An acidic protein surface poses a particular problem for a binder: its carboxylates are well solvated, and each one buried needs a partner to replace the water it loses. The site considered here, on a DUF3052 domain-containing protein from Streptomyces, combines loops rich in aspartate and glutamate with a few nonpolar side chains. The binder is a nanobody of 120 residues. All structures and binding effects described are computational estimates, which only experiment could confirm.

The target sequence is: MSDCGDRLGFTRGQLVLEIGEDDDVDDDVRSSIEQVIGRTLLDEDHEGEVDVVLFWFRLGDGDLADLLMDALGRLADGGRVLLLTPNPGKPGHVDTDEIVGAAPSAGGLAAGTIAAGAWTATRLVRPTAPDARG

The starting nanobody is: QLQLVESGGGLVQPGGSLRLSCAASGFTISRVRTAWVRQPHGKGLEYIATIRGRSGRIYYSDSVKGRFTISRDNAKNTLYLQMNSLKPEDTAMYYCARLQYRPLRYREYKGQGTQVTVSS

Residues are numbered sequentially along each chain, without an antibody numbering scheme. Each variant is made from, and compared with, the best design so far, called the baseline. Initially this is the starting nanobody, which meets the target largely through arginines in its binding loops, CDR1, CDR2 and CDR3.

In silico, the variant combining Val32→Thr in CDR1 with Arg54→Thr in CDR2 declines in affinity relative to the baseline. In the baseline, Val32 rests against the target's Asp23, while Arg54 forms salt bridges with Glu21 and Asp27 and a hydrogen bond to the backbone of Asp22. The variant cannot be placed reliably on the target. Threonine has neither the charge nor the reach of arginine, which makes position 54 the likelier cause, although the mutations are not separated.

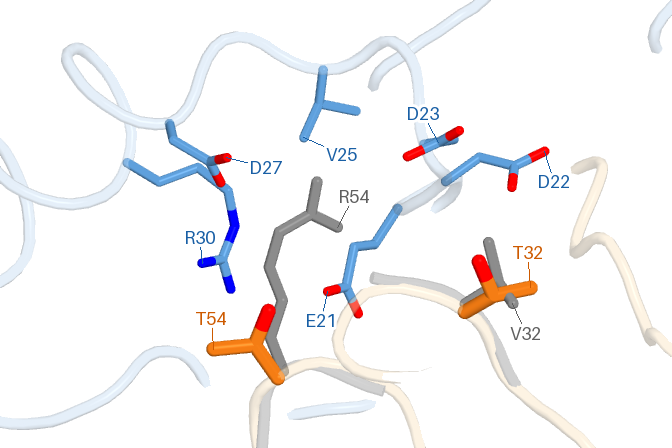
Arg54→Thr and Val32→Thr are overlaid on the baseline pose near target Glu21, Asp23 and Asp27, with old side chains in gray, new ones in orange and target residues in blue. Here and below, any dashes link polar atoms that lie close in one sampled model; only those that persist from model to model count as bonds in the text.

Pairing Arg52→Asn in CDR2 with Gln100→Asn in CDR3 is predicted to be unfavorable for binding. Arg52 normally forms salt bridges with the target's acidic run of Asp43, Glu44 and Asp45, and Gln100 hydrogen-bonds to its Asp22. Removing a charge while shortening an amide may loosen both attachments, but there is no dependable structure of the variant to confirm this.

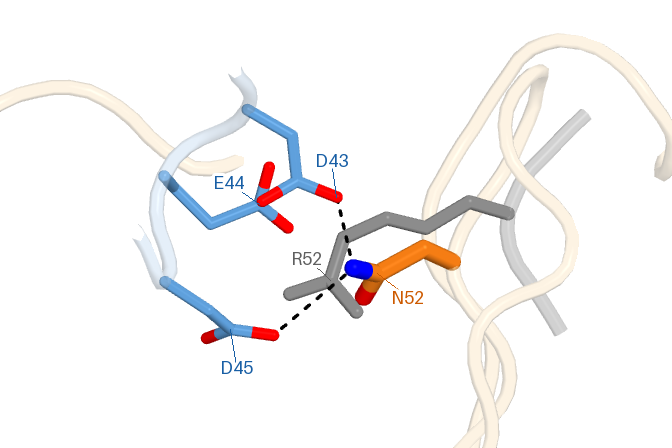
Arg52→Asn is shown beside target Asp43, Glu44 and Asp45.

The variant carrying Val32→Arg and, in CDR3, Arg105→Tyr loses predicted affinity. Arg105 lies against the target's Asp61 and hydrogen-bonds to the backbone of Gly60, a setting that suits a flexible cation. The new arginine at 32 might seem a natural partner for Asp23, yet it is far larger than the valine it replaces. The binding geometry is uncertain, so either change could be responsible.

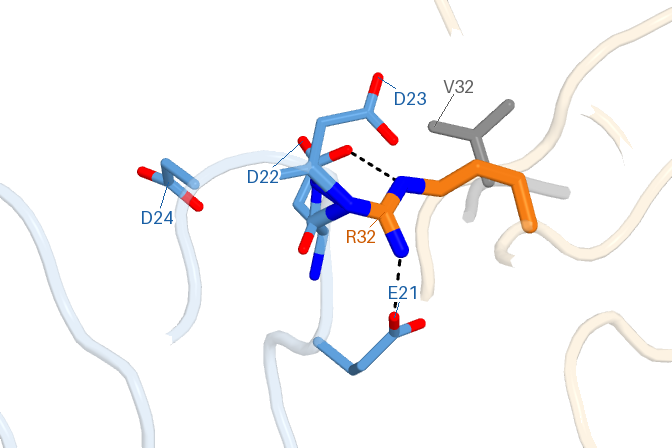
Val32→Arg is shown against the target stretch from Glu21 to Asp24.

Computed affinity also falls below the baseline with Val32→Asn and Gln100→Tyr. These positions face the adjacent target residues Asp23 and Asp22, respectively. One exchanges a nonpolar contact for a polar group, and the other a flexible amide for a bulky ring. A poorer fit to this loop is plausible, although no trustworthy arrangement of the complex emerges.

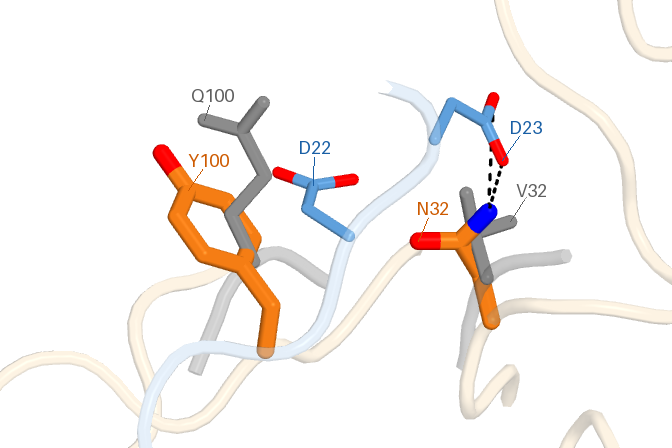
Val32→Asn and Gln100→Tyr are shown with target Asp22 and Asp23.

The modelled effect of Arg54→Lys with Arg107→Ser, in CDR3, is unfavorable. Lysine preserves the charge facing the target's Glu21 and Asp27, but lacks the broad guanidinium group that lets arginine engage several acceptors at once. Serine is probably too short to reproduce the hydrogen bond from Arg107 to the target's Gly60 backbone. Both readings rest on the baseline, since the variant's placement is unresolved.

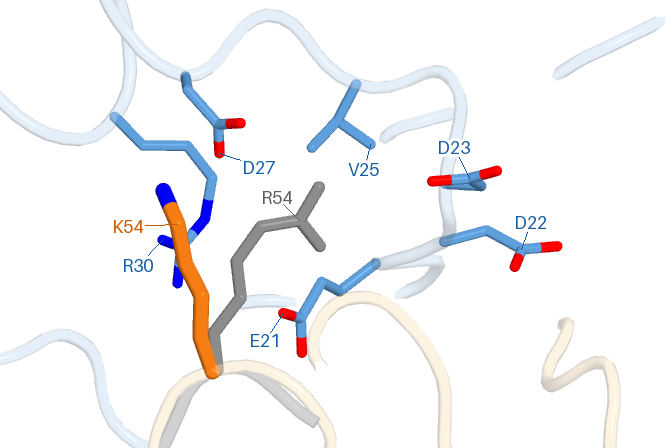
Arg54→Lys is overlaid on the baseline pose among target Glu21, Asp22, Asp27 and Arg30.

With Arg105→Lys and Arg107→Ile, the binder is expected to lose affinity. Both arginines donate hydrogen bonds to the backbone of the target's Gly60. An isoleucine side chain cannot do so, and lysine offers a different geometry. The hold on this loop may therefore weaken, though the variant yields no convincing complex to inspect.

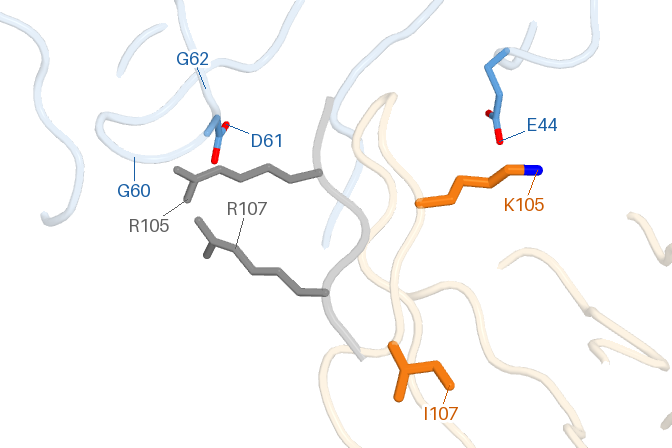
Arg105→Lys and Arg107→Ile are overlaid on the baseline pose near target Gly60 and Asp61.

In silico, the CDR3 variant Pro103→Gly with Leu104→Phe improves greatly in affinity over the baseline. Previously, Pro103 lies against the target's Ile19 and Leu67, and Leu104 reaches only Leu67. Now Gly103 merely grazes the surface, while Phe104 settles against Ile19 and Phe55 on the target's strands and Asp70 and Ala71 on a helix. The binder's Tyr101 gains contact with Ile19 and a main-chain hydrogen bond with Gly20, and its Tyr106 bonds to Glu44, although Arg57 no longer rests on Asp45. Glycine plausibly frees the loop to seat the aromatic ring on the nonpolar patch, but the gain belongs to the pair. Both mutations enter the baseline.

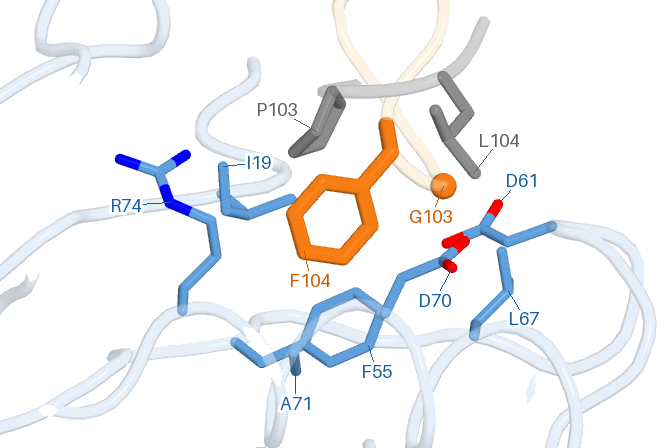
Pro103→Gly and Leu104→Phe are shown near target Ile19, Phe55, Leu67, Asp70 and Ala71, with the previous binder overlaid on the new pose.

Arg98→Ser, at the base of CDR3, together with Arg102→Ile within that loop, is predicted to be strongly unfavorable. In the baseline both arginines form salt bridges with the target's Asp22, and Arg102 also pairs with Asp61, despite lying near the target's own Arg58. The variant has no well-defined binding mode. Any relief of repulsion from Arg58 appears to be outweighed by the loss of these charge pairs.

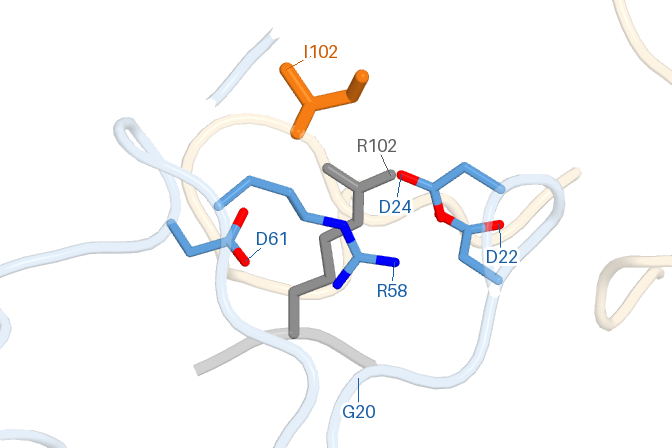
Arg102→Ile is overlaid on the baseline pose near target Asp22, Arg58 and Asp61.

The variant with Arg31→Lys in CDR1 and Tyr101→Pro in CDR3 gains predicted affinity. Lys31 keeps the salt bridge to the target's Asp27 and still lies against Asp23, though without the former charge pairing there. Pro101 sits on the target's Gly20 and Asp22, giving up tyrosine's contacts with Ile19 and Glu44 and the main-chain bond to Gly20. Elsewhere, the Arg54 backbone gains a hydrogen bond to Glu21, Gln100 and Arg102 lose their bonds to Asp22, and Arg102 is no longer close to Arg58. These exchanges do not obviously explain a gain, although proline may usefully stiffen the loop. Both mutations are carried forward.

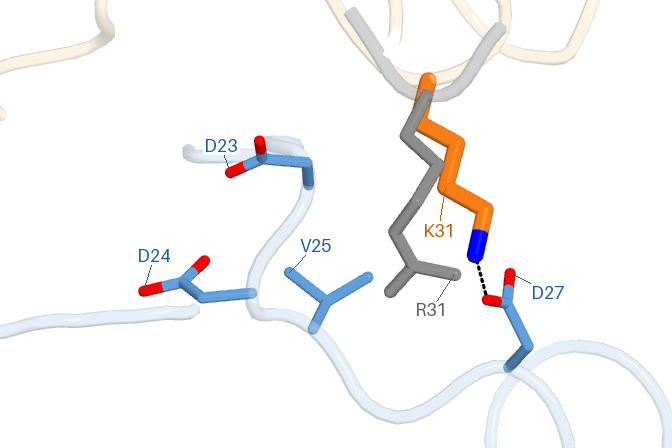
Arg31→Lys is shown beside target Asp23, Asp24, Val25 and Asp27.

Modelled affinity drops sharply from the new baseline with Arg102→Asn and Gly103→Ile. Arg102 rests on the target's Asp61, and Gly103 skims Ile19, Gly20, Phe55, Asp61 and Leu67. Such light contact need not mean spare room, and a branched side chain could crowd the surface or distort the loop. Without a reliable structure, that possibility cannot be distinguished from the loss of the arginine.

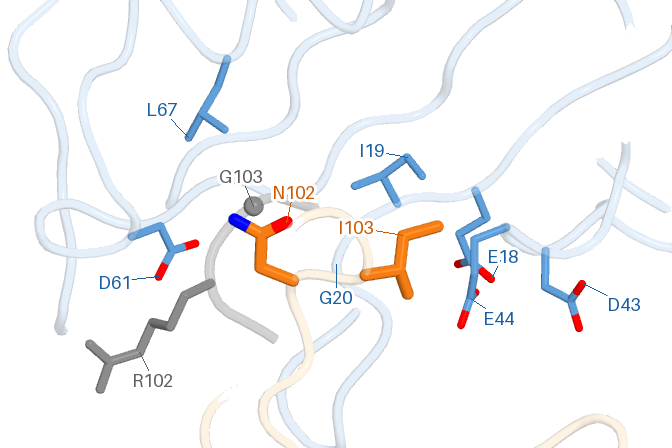
Arg102→Asn and Gly103→Ile are overlaid on the baseline pose near target Ile19, Gly20, Asp61 and Leu67.

For binding to the target, Val32→Asn with Phe104→Tyr is computed to be highly unfavorable. Asn32 trades packing against the target's Asp23 for a hydrogen bond, and Gln100 regains its bond to Asp22, while Arg98 loses a salt bridge to Asp23. Tyr104 stays on Ile19, Phe55 and Asp70, touching Leu67 in place of Ala71. These shifts look modest beside the outcome. The cost may lie in desolvating a hydroxyl at the nonpolar patch, or in asparagine at 32, which also appears in an earlier unfavorable pair.

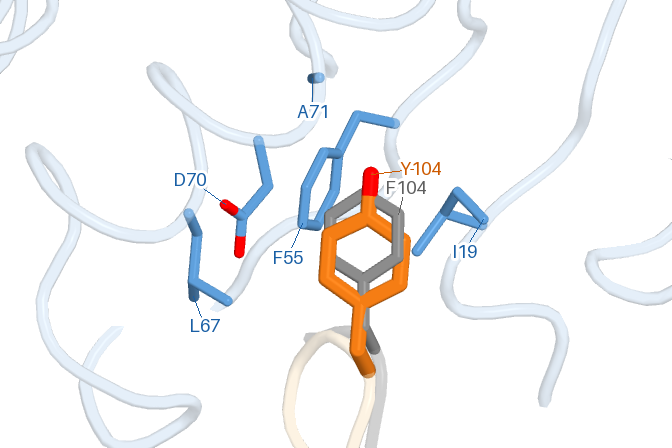
Phe104→Tyr is shown among target Ile19, Phe55, Leu67, Asp70 and Ala71.

The binder bearing Arg98→Asn and Arg102→His suffers a large loss of predicted affinity. Arg98 forms salt bridges with the target's Asp22 and Asp23, whereas Asn98 makes no lasting contact. His102 remains against Asp61 and adds hydrogen bonds to the backbones of Gly60 and Asp61, and the binder's Gly103 gains a main-chain bond to Asp61. Because position 102 stays engaged, the missing charge at 98 is the more apparent explanation.

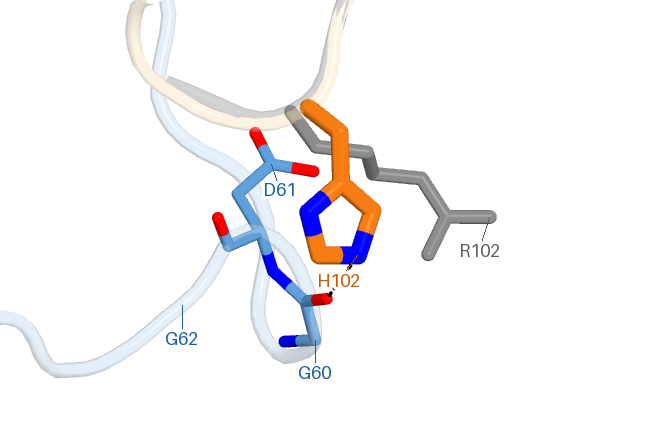
Arg102→His is shown with target Gly60, Asp61 and Gly62.

In silico, affinity declines relative to the baseline when the reversion Pro101→Tyr accompanies Tyr106→Leu in CDR3. The restored Tyr101 touches the target's Glu44 instead of Gly20 and Asp22, while Leu106 forfeits the hydrogen bond to Glu44 and finds no stable partner. The binder's Phe104 loses contact with Phe55 and Ala71, and its Arg54 loses the backbone bond to Glu21. New salt bridges from the binder's Arg33 to Asp43 and Asp45, and a bond from Gln100 to Asp22, apparently do not compensate for a less well seated CDR3.

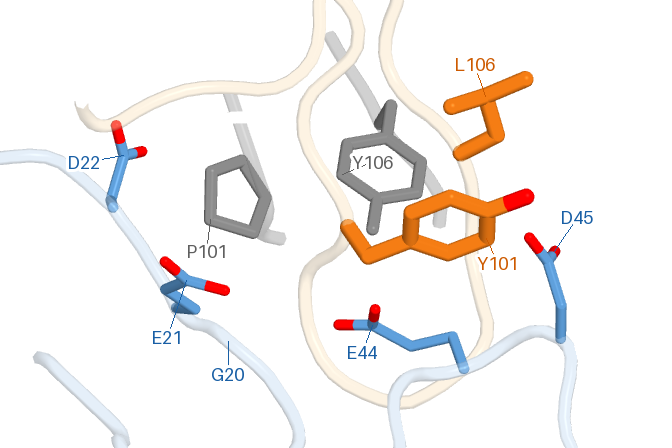
Pro101→Tyr and Tyr106→Leu are shown near target Gly20, Asp22 and Glu44.

The adjacent CDR2 mutations Gly53→Asp and Arg54→Ser are predicted to be very unfavorable. Gly53 only brushes the target's Glu21, so aspartate there would bring like charges together, just as serine removes the cation that pairs with Glu21 and Asp27. An electrostatic mismatch is the natural inference, although the variant cannot be positioned with confidence.

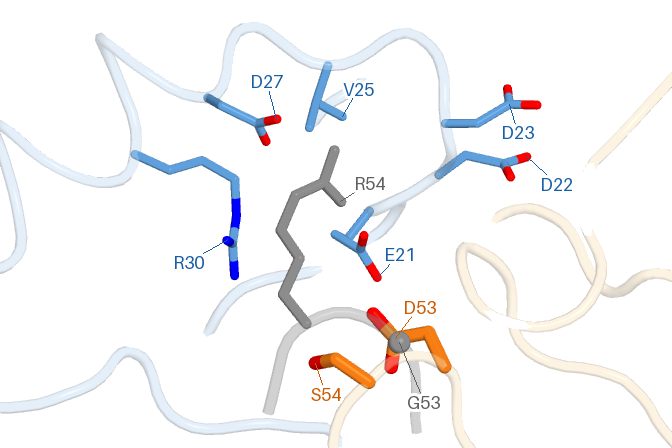
Gly53→Asp and Arg54→Ser are overlaid on the baseline pose near target Glu21, Asp22 and Asp27.

The variant with Arg54→Lys and Tyr106→Lys loses a great deal of modelled affinity. Lys54 retains only the target's Asp27, abandoning arginine's contacts with Glu21, Asp22 and Arg30. Lys106 forms salt bridges with Glu44 and Asp45, and Gln100 and Arg102 return to Asp22. However, the binder's Lys31 and Arg57 lose their bridges to Asp27 and Asp43, respectively, and Pro101 leaves Asp22. Since this variant is more positive than the baseline, the placement of charge seems to matter more than its total.

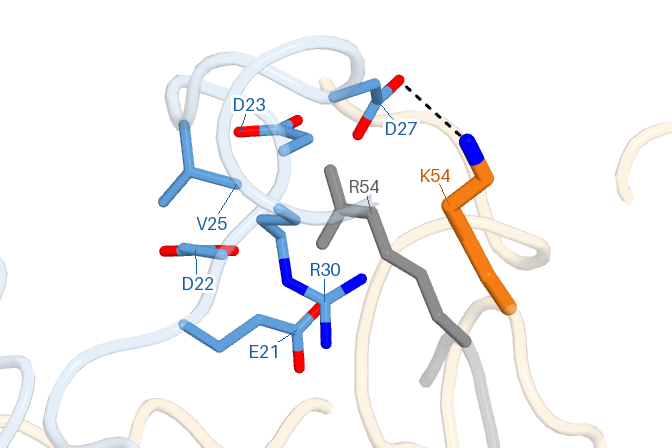
Arg54→Lys is shown among target Glu21, Asp22, Asp27 and Arg30.

Computed affinity improves over the baseline with Val32→Thr and Arg52→Asn. Thr32, similar in shape to valine, preserves the packing against the target's Asp23. Asn52 replaces arginine's salt bridges to Asp43 and Asp45 with hydrogen bonds. Around it, the binder's Arg33 gains a salt bridge to Asp45, and Ser55 now touches and hydrogen-bonds to Asp43, suggesting that the smaller residue lets its neighbors approach. Each mutation appears earlier in an unfavorable pair, so its effect may depend on the background or have been masked by its partner. Both are retained.

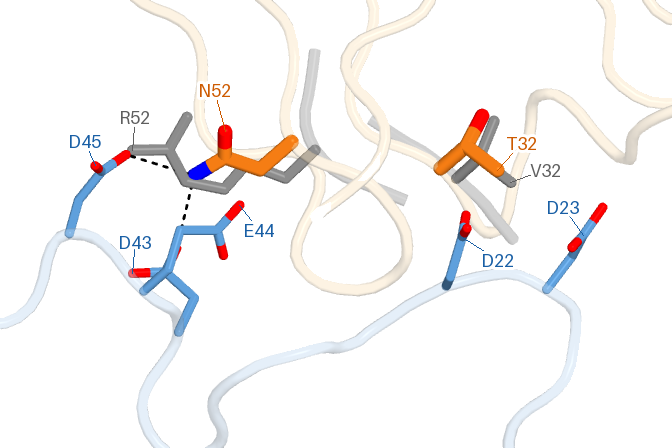
Val32→Thr and Arg52→Asn are shown with target Asp23, Asp43, Glu44 and Asp45.

The best design overall thus carries Arg31→Lys, Val32→Thr, Arg52→Asn, Tyr101→Pro, Pro103→Gly and Leu104→Phe. It ranks far above the starting nanobody in predicted binding, and its interface is modelled with confidence.

Its sequence is: QLQLVESGGGLVQPGGSLRLSCAASGFTISKTRTAWVRQPHGKGLEYIATINGRSGRIYYSDSVKGRFTISRDNAKNTLYLQMNSLKPEDTAMYYCARLQPRGFRYREYKGQGTQVTVSS

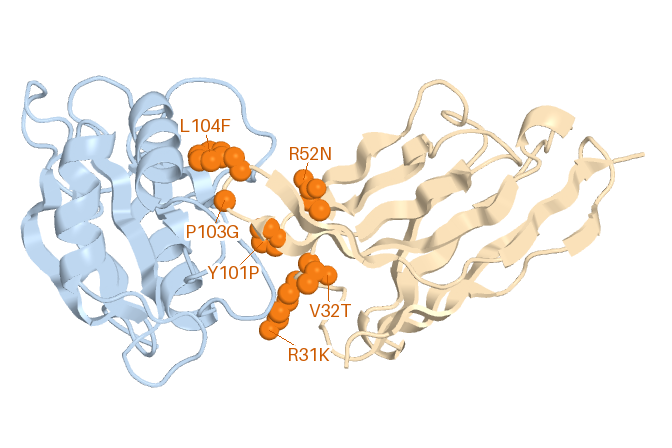
The whole final complex is shown with the target in pale blue, the binder in pale orange and side chains that differ from the start as orange spheres.

Taken together, the predictions favor a binder that places cations precisely on the acidic loops and an aromatic ring on the nonpolar patch. Because the mutations come in pairs, preferences at single positions remain inferences. The target segment from Glu21 to Asp27 is best served by arginine at binder positions 54 and 98, supported by lysine at 31 and a small branched residue at 32. The loop from Asp43 to Asp45 suits a mixture of the binder's charged Arg33 and Arg57 with its neutral donors Asn52, Ser55 and Tyr106. In CDR3, the favored arrangement is proline at 101, arginine at 102 against the target's Gly60 and Asp61, glycine at 103, and phenylalanine at 104 against its Ile19, Asp70 and Ala71.

The predictions disfavor variants that replace Arg54, even with lysine, or that remove Arg98 or Arg102, and they give no support for replacing Arg105, Tyr106 or Arg107. They also counsel against an acid at 53, bulk at 103, a ring hydroxyl at 104, and asparagine or arginine at 32. Even on so acidic a surface, additional positive charge does not by itself ensure stronger predicted binding.